An aspartate set beside a pair of methionines marks the binding site on the target, a DUF86 domain-containing protein. The site is mostly helical, with an adjoining loop that carries aromatic side chains. The binder is a 65-residue minibinder that meets it with two helices, chiefly the second. Every structure and binding outcome described here comes from computation, and none from experiment.

Target sequence: MQKSRYLKTLSIFNMSNTHFNLQSLLEAIDKIDIYSQTFKTADDFHHDSKSFDASMMQFVVIGEIVTRLDEGYKQTHSTIPWQKVKNFRNIIAHDYFGIDADEIWSIIQNHLIPLRTDIKALLEEC

Starting binder sequence: SEFYDRLLRELAPLIARLEREHQRAVDAGDDDSRRALFQALIGAFEDQVEAERMRHEAREREAAQ

Backbone model:
Amino acid sequence: MQKSRYLKTLSIFNMSNTHFNLQSLLEAIDKIDIYSQTFKTADDFHHDSKSFDASMMQFVVIGEIVTRLDEGYKQTHSTIPWQKVKNFRNIIAHDYFGIDADEIWSIIQNHLIPLRTDIKALLEEC
Amino acid sequence: SEFYDRLLRELAPLIARLEREHQRAVDAGDDDSRRALFQALIGAFEDQVEAERMRHEAREREAAQ
Repeated sequence: MQKSRYLKTLSIFNMSNTHFNLQSLLEAIDKIDIYSQTFKTADDFHHDSKSFDASMMQFVVIGEIVTRLDEGYKQTHSTIPWQKVKNFRNIIAHDYFGIDADEIWSIIQNHLIPLRTDIKALLEEC
Repeated sequence: SEFYDRLLRELAPLIARLEREHQRAVDAGDDDSRRALFQALIGAFEDQVEAERMRHEAREREAAQ
């Protein structure tokens, strides 16, 4: 009984922490969308240093959140490509001024919107 | 969670100051300062994410008592 109650308490903590981390992840994605949505091209986005740098900072935040997200949760929700999402920041880690703006733009336009939808769906399950 | 509350209160003005300094470097075209301040901000945001997570975990443990 006491071991079973302990495991149930840990499960509740893990669910609450997962919900918190998914909420934080959604917020970081939403910030990138806000920062980037007024630009029509990768070059325009890249040359607006304020918006571009703010977005890059949020990719780092996203990677950190995914790193700390419960591993068991990620394994049972593998339709989301967690490792790929975590690795978006790797573009930044090589050289801040050597960032491929076309690649970042493609990630924002083609990967963040589906991810945002998936994270919202996961939060509704909680 | 009092420790993490204090840490986050100390991080907020640091991040705000770094953001202002970064904006000044961007406006001045000072690429060396912009690069250095971007790296400092990344570190501060990583610390903030970790502190927020630890505060949440501490608050959850306290609520279960």

Each mutant is built from the baseline, meaning the best design so far, and is compared with it. All edits are in the binder.

With R34V, the binder may well bind the target less avidly than the starting design, according to the prediction. Binder R34, on helix 2, forms a salt bridge with target D53 and hydrogen bonds with target S49 and Y96. A valine side chain can do neither, which probably explains why the mutant has no reliable modelled placement.

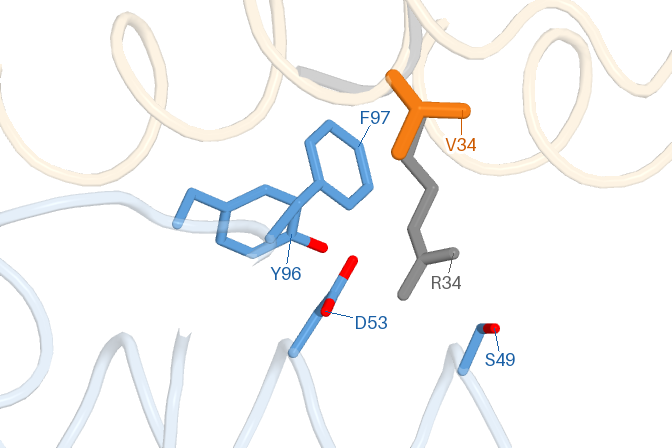
R34V is overlaid on the baseline pose near target S49, D53 and Y96, with the old side chain in gray, the new one in orange and target residues in blue. The close-ups each come from a single predicted structure, whose polar contacts are dashed; the text counts only contacts that most of the models share.

Versus the baseline, E57D is predicted to bind about equally well. Binder E57, on helix 2, only grazes target N17, whereas the shorter aspartate hydrogen bonds to it. Packing also shifts elsewhere: binder D31 meets target F97, for example, while binder A64 leaves target F13. These changes appear to balance, and the edit is not kept.

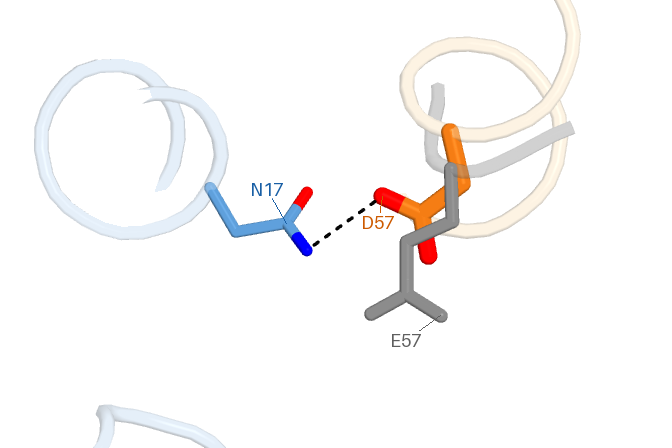
E57D is shown beside target N17.

E60Y, compared with the baseline, is predicted to roughly preserve affinity for the target. Binder E60, late in helix 2, lies against target F13 and S16 and hydrogen bonds to S16. Tyrosine keeps that packing, reaches target I12 and bonds to the F13 backbone instead. Binder R61 and A64 lose contact with F13, however, which may offset the gain. E60 stays.

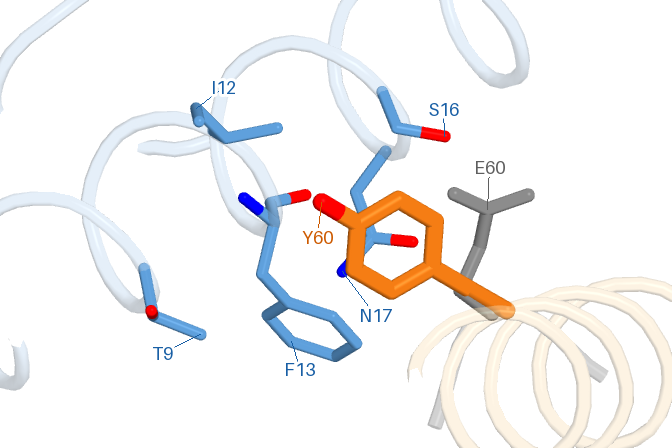
E60Y is shown with target I12, F13 and S16.

As a result of F38K+H56V, predicted affinity toward the target falls. On helix 2, binder F38 nestles among target D53, M56, M57, I92 and Y96, while binder H56 hydrogen bonds to target S16 and N17. Lysine brings charge to a largely nonpolar patch, and valine cannot make the histidine's bonds. No dependable complex emerges, and either edit could be responsible.

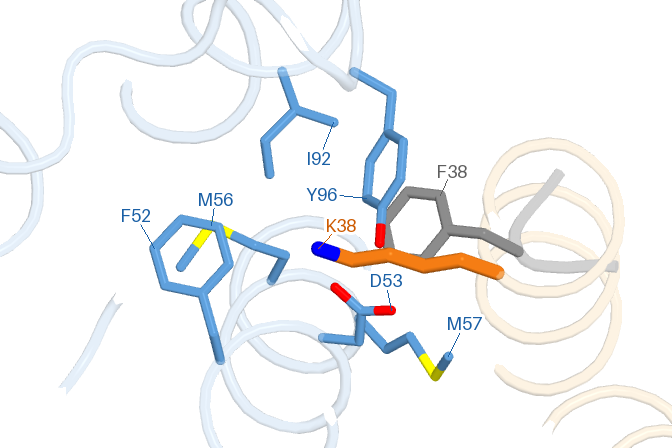
F38K is superimposed on the baseline pose among target D53, M56, M57, I92 and Y96.

With R34K+F45L, the binder is expected to bind the target less avidly. The pair alters both the arginine that engages target D53 and a helix 2 phenylalanine that rests on target M57 and V61. Each edit conserves chemical class, yet the mutant's position on the target is uncertain. This comparison alone cannot separate their effects.

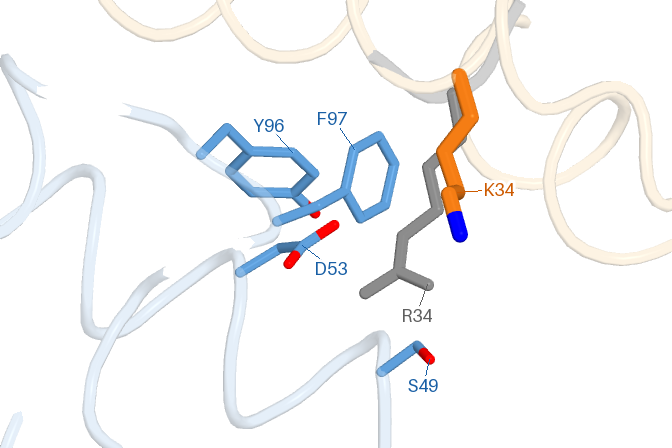
R34K from the double mutant is placed on the baseline pose near target S49, D53 and Y96.

Versus the baseline, R34K alone is predicted to bind worse. It too lacks a well-defined bound arrangement, so it could account for the preceding result without F45L. Positive charge seems insufficient here: lysine probably cannot span target S49, D53 and Y96 as the broad guanidinium group of arginine does.

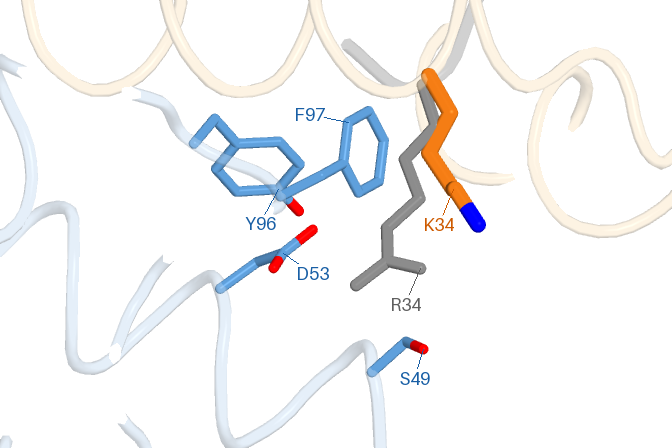
The single edit R34K is laid over the baseline pose beside target S49, D53, Y96 and F97.

F45L+E60L, compared with the baseline, is predicted to enhance affinity for the target. Binder L45 retains the packing on target M57 and V61, and binder L60 stays against target F13 and S16 while giving up the hydrogen bond to S16. Binder D31 and R34 gain packing on target F97 and Y96, respectively, and binder H56 loses its bond to target N17. Leucine may suit the F13 ring better than glutamate does, although tyrosine at that position brings no gain and neither leucine is tested alone. Both edits enter the baseline.

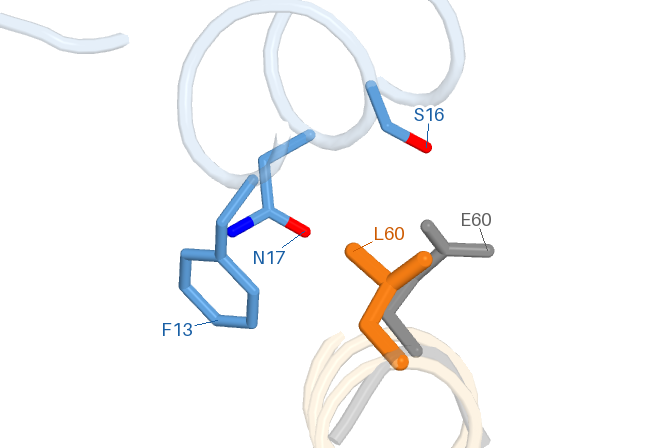
E60L is shown with target F13, S16 and N17.

As a result of F38K+H56R, much of the predicted affinity is lost. Lysine again replaces the ring that lies against target M56, M57 and I92, and arginine replaces the histidine bonded to target S16. The mutant cannot be placed with confidence. Disruption at either end of helix 2 is plausible, but the share of each is unresolved.

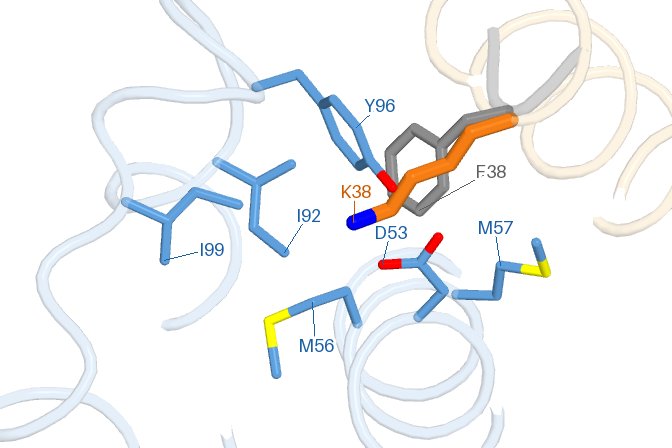
F38K is overlaid on the baseline pose near target M56, M57, I92, Y96 and I99.

With I42F+R61W, the binder is expected to bind the target far less avidly. On helix 2, binder I42 touches target V60 and binder R61 touches target F13. Both replacements are bulky aromatics that might crowd the interface, but without a trustworthy model of the complex, the contacts do not establish a cause.

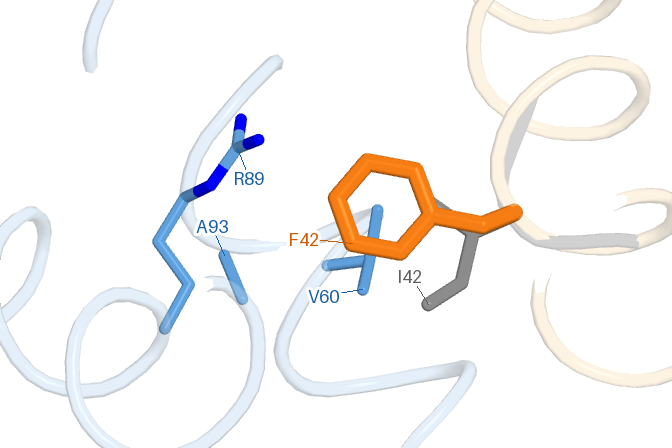
I42F is shown with target V60, R89 and A93.

Versus the baseline, which now carries F45L+E60L, R34V is predicted to bind far worse. Here binder R34 pairs with target D53 and both bonds to and lies against target Y96. Valine again leaves the binding mode unresolved, suggesting that the two leucines cannot compensate for this polar anchor.

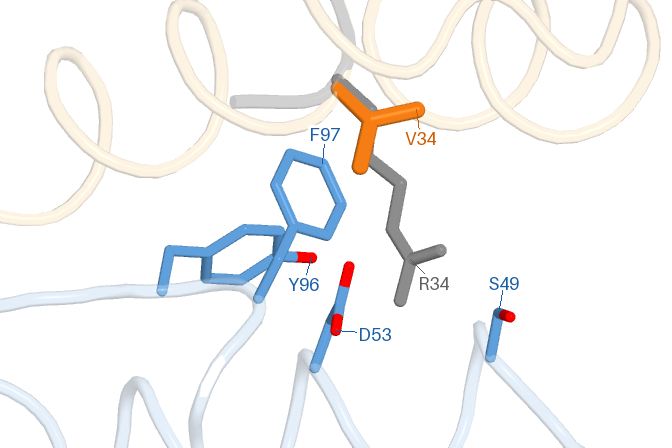
R34V is superimposed on the baseline pose with target S49, D53, Y96 and F97.

R35I+E52N, compared with the baseline, is predicted to reduce affinity sharply. On helix 2, binder R35 leans on target loop residues Y96 and F97, while binder E52 only brushes target F20. The mutant has no convincing placement. Losing the long arginine beside the aromatic rings could matter, as could asparagine's low helix propensity, but neither edit is isolated.

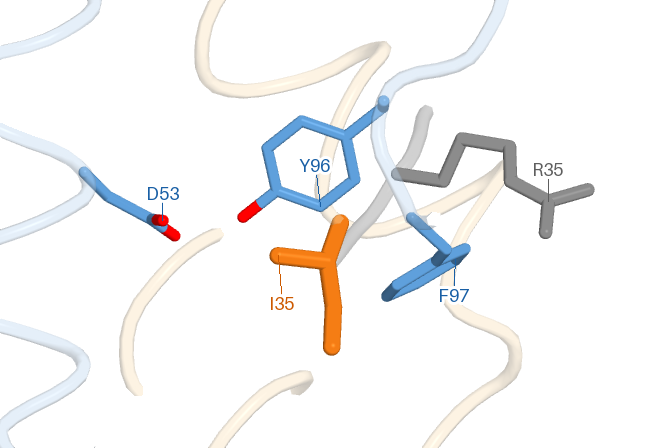
R35I is placed on the baseline pose beside target D53, Y96 and F97.

As a result of H56R alone, predicted affinity drops steeply. Binder H56 hydrogen bonds to both the side chain and backbone of target S16 and sits against target N17 and F20. With arginine, the complex is poorly defined. A long, flexible side chain probably cannot reproduce the close fit of the compact ring.

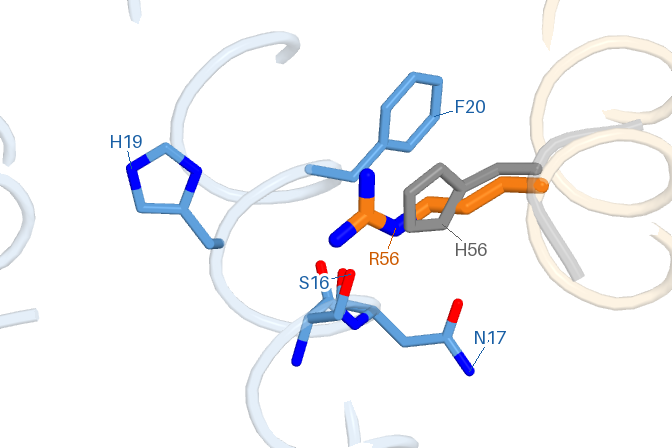
H56R is laid over the baseline pose near target S16, N17 and F20.

With F38Y, the binder is expected to bind the target far less avidly. The edit adds only a hydroxyl to the ring lodged among target D53, M56, M57, I92 and Y96, yet no reliable bound structure results. The pocket may lack room for that group, or may bury it without a suitable hydrogen bond partner.

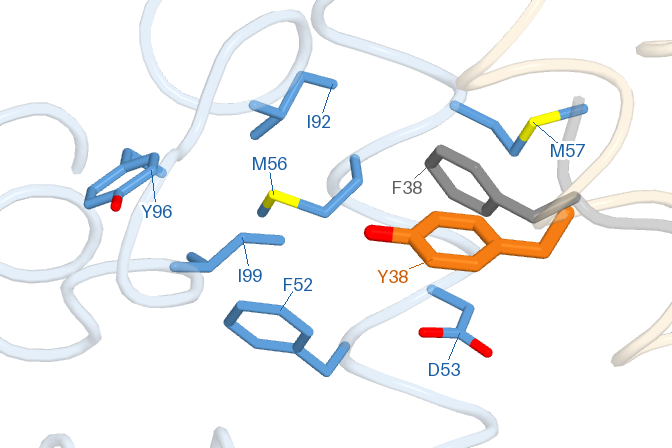
F38Y is shown among target D53, M56, M57, I92 and Y96.

Versus the baseline, V49N is predicted to bind far worse. Binder V49, midway along helix 2, rests against target V61 and E64. Asparagine is similar in size but polar, and the mutant's placement is uncertain. The likely cost is shielding an amide from water where a nonpolar group fits readily.

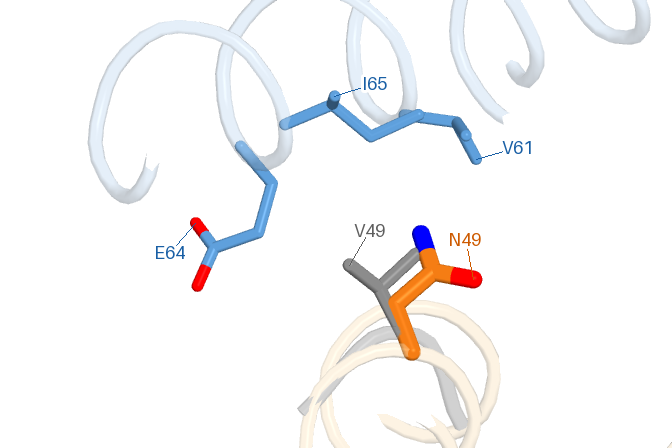
V49N is overlaid on the baseline pose with target V61, E64 and I65.

R53Q, compared with the baseline, is predicted to enhance affinity for the target. Binder R53, on helix 2, lies against target R68, bringing positive charges close together. Neutral glutamine keeps the packing, so relief of repulsion is the likely explanation. Binder R34 also regains packing on target S49. R53Q is carried forward.

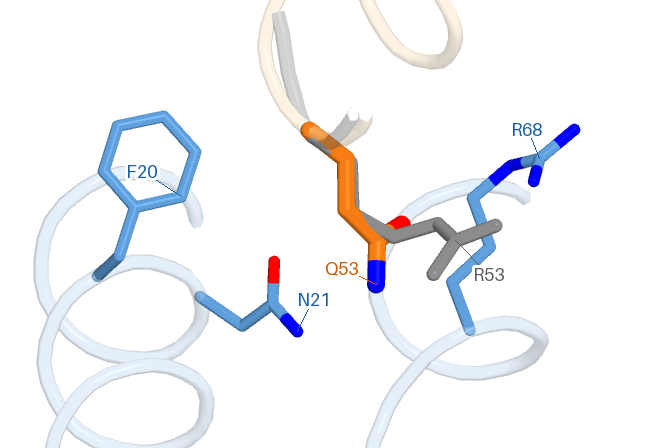
R53Q is shown with target F20, N21 and R68.

As a result of H22N+F38L, a large part of the predicted affinity is lost. Binder H22, on helix 1, touches and hydrogen bonds to target D53, which also borders binder F38. Asparagine may fall short of the aspartate, and leucine may underfill the phenylalanine's pocket. The modelled complex is too uncertain to tell these possibilities apart.

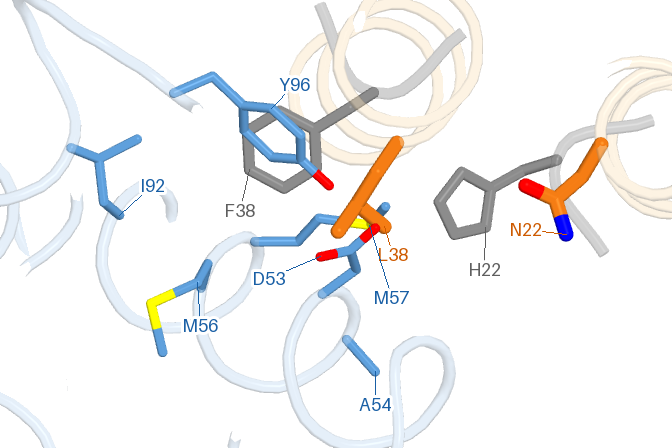
H22N+F38L is superimposed on the baseline pose near target D53, M56, M57, I92 and Y96.

With H56R, now alongside R53Q, the binder is again expected to bind the target far less avidly. This time the contacts can be read. Arginine keeps a hydrogen bond to target S16 and packing on target F20, but loses the S16 backbone bond and the packing on target N17. A new contact between binder H22 and target M57 apparently does not compensate, which supports a need for histidine's particular geometry.

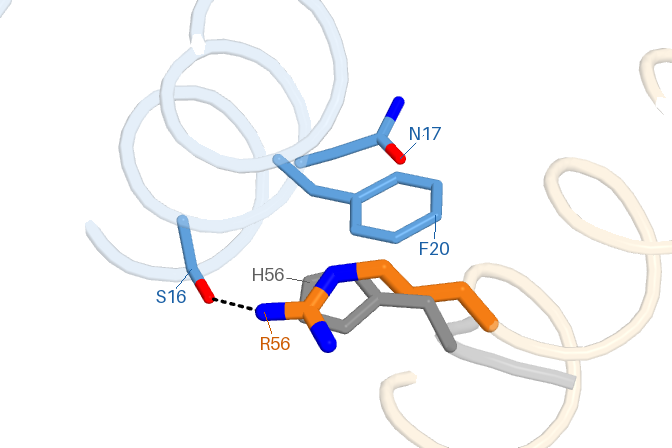
H56R is shown with target S16, N17 and F20.

Versus the baseline, Q23S is predicted to bind far better. Binder Q23, on helix 1, simply rests against target K50, whereas serine hydrogen bonds to it. Binder D27 now forms a salt bridge with K50, binder V26 packs against the same lysine, and binder H22 reaches target M57. The smaller side chain probably lets helix 1 settle more closely around the lysine. The edit is kept.

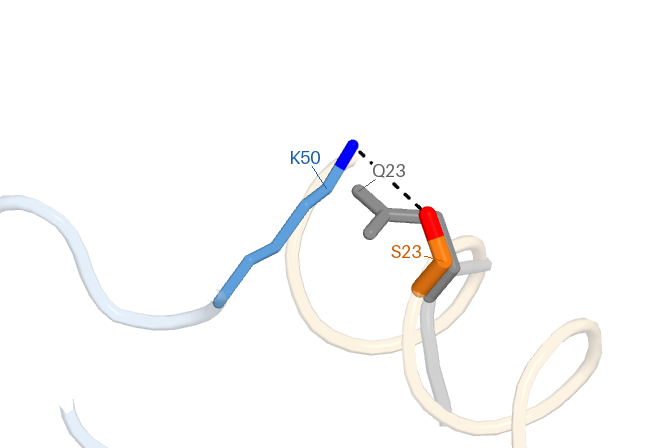
Q23S is shown beside target K50.

The best design overall carries Q23S+F45L+R53Q+E60L. It is predicted to bind far better than the starting design, and its interface is modelled with confidence.

Final binder sequence: SEFYDRLLRELAPLIARLEREHSRAVDAGDDDSRRALFQALIGALEDQVEAEQMRHEARLREAAQ

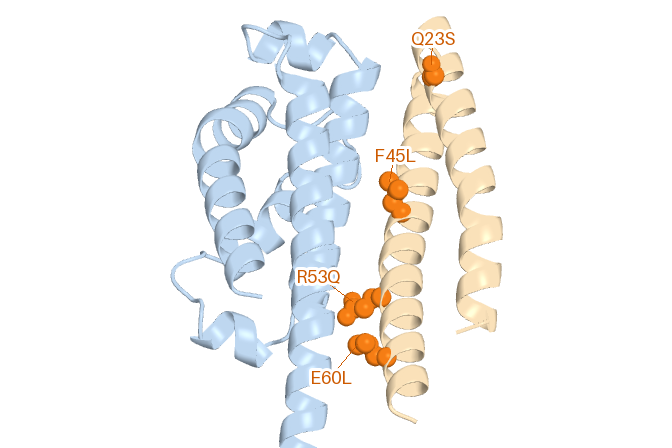
The whole final complex is shown with the target in pale blue, the binder in pale orange and the side chains that differ from the start as orange spheres.

The predictions favor a binder anchored by R34, F38 and H56. Position 34 needs arginine to engage target S49, D53 and Y96, position 38 needs phenylalanine in the pocket lined by target M56, M57 and I92, and position 56 needs histidine against target S16, N17 and F20. Between these anchors, nonpolar binder residues L41, I42, L45 and V49 cover the target helix from M57 to I65. Leucines at binder positions 45 and 60 are favored as a pair, the latter beside target F13.

Around this core, the predictions favor accommodating the target's positive charges. A small hydrogen-bonding residue at binder position 23 works with binder D27 to engage target K50, and a neutral glutamine at binder position 53 suits target R68, which already pairs with binder E50. They disfavor lysine or valine at binder position 34, tyrosine at 38, asparagine at 49, and arginine at 53 or 56. Lysine or leucine at 38, large aromatics at 42 and 61, and replacement of binder H22 or R35 also warrant caution, although that evidence comes only from paired edits.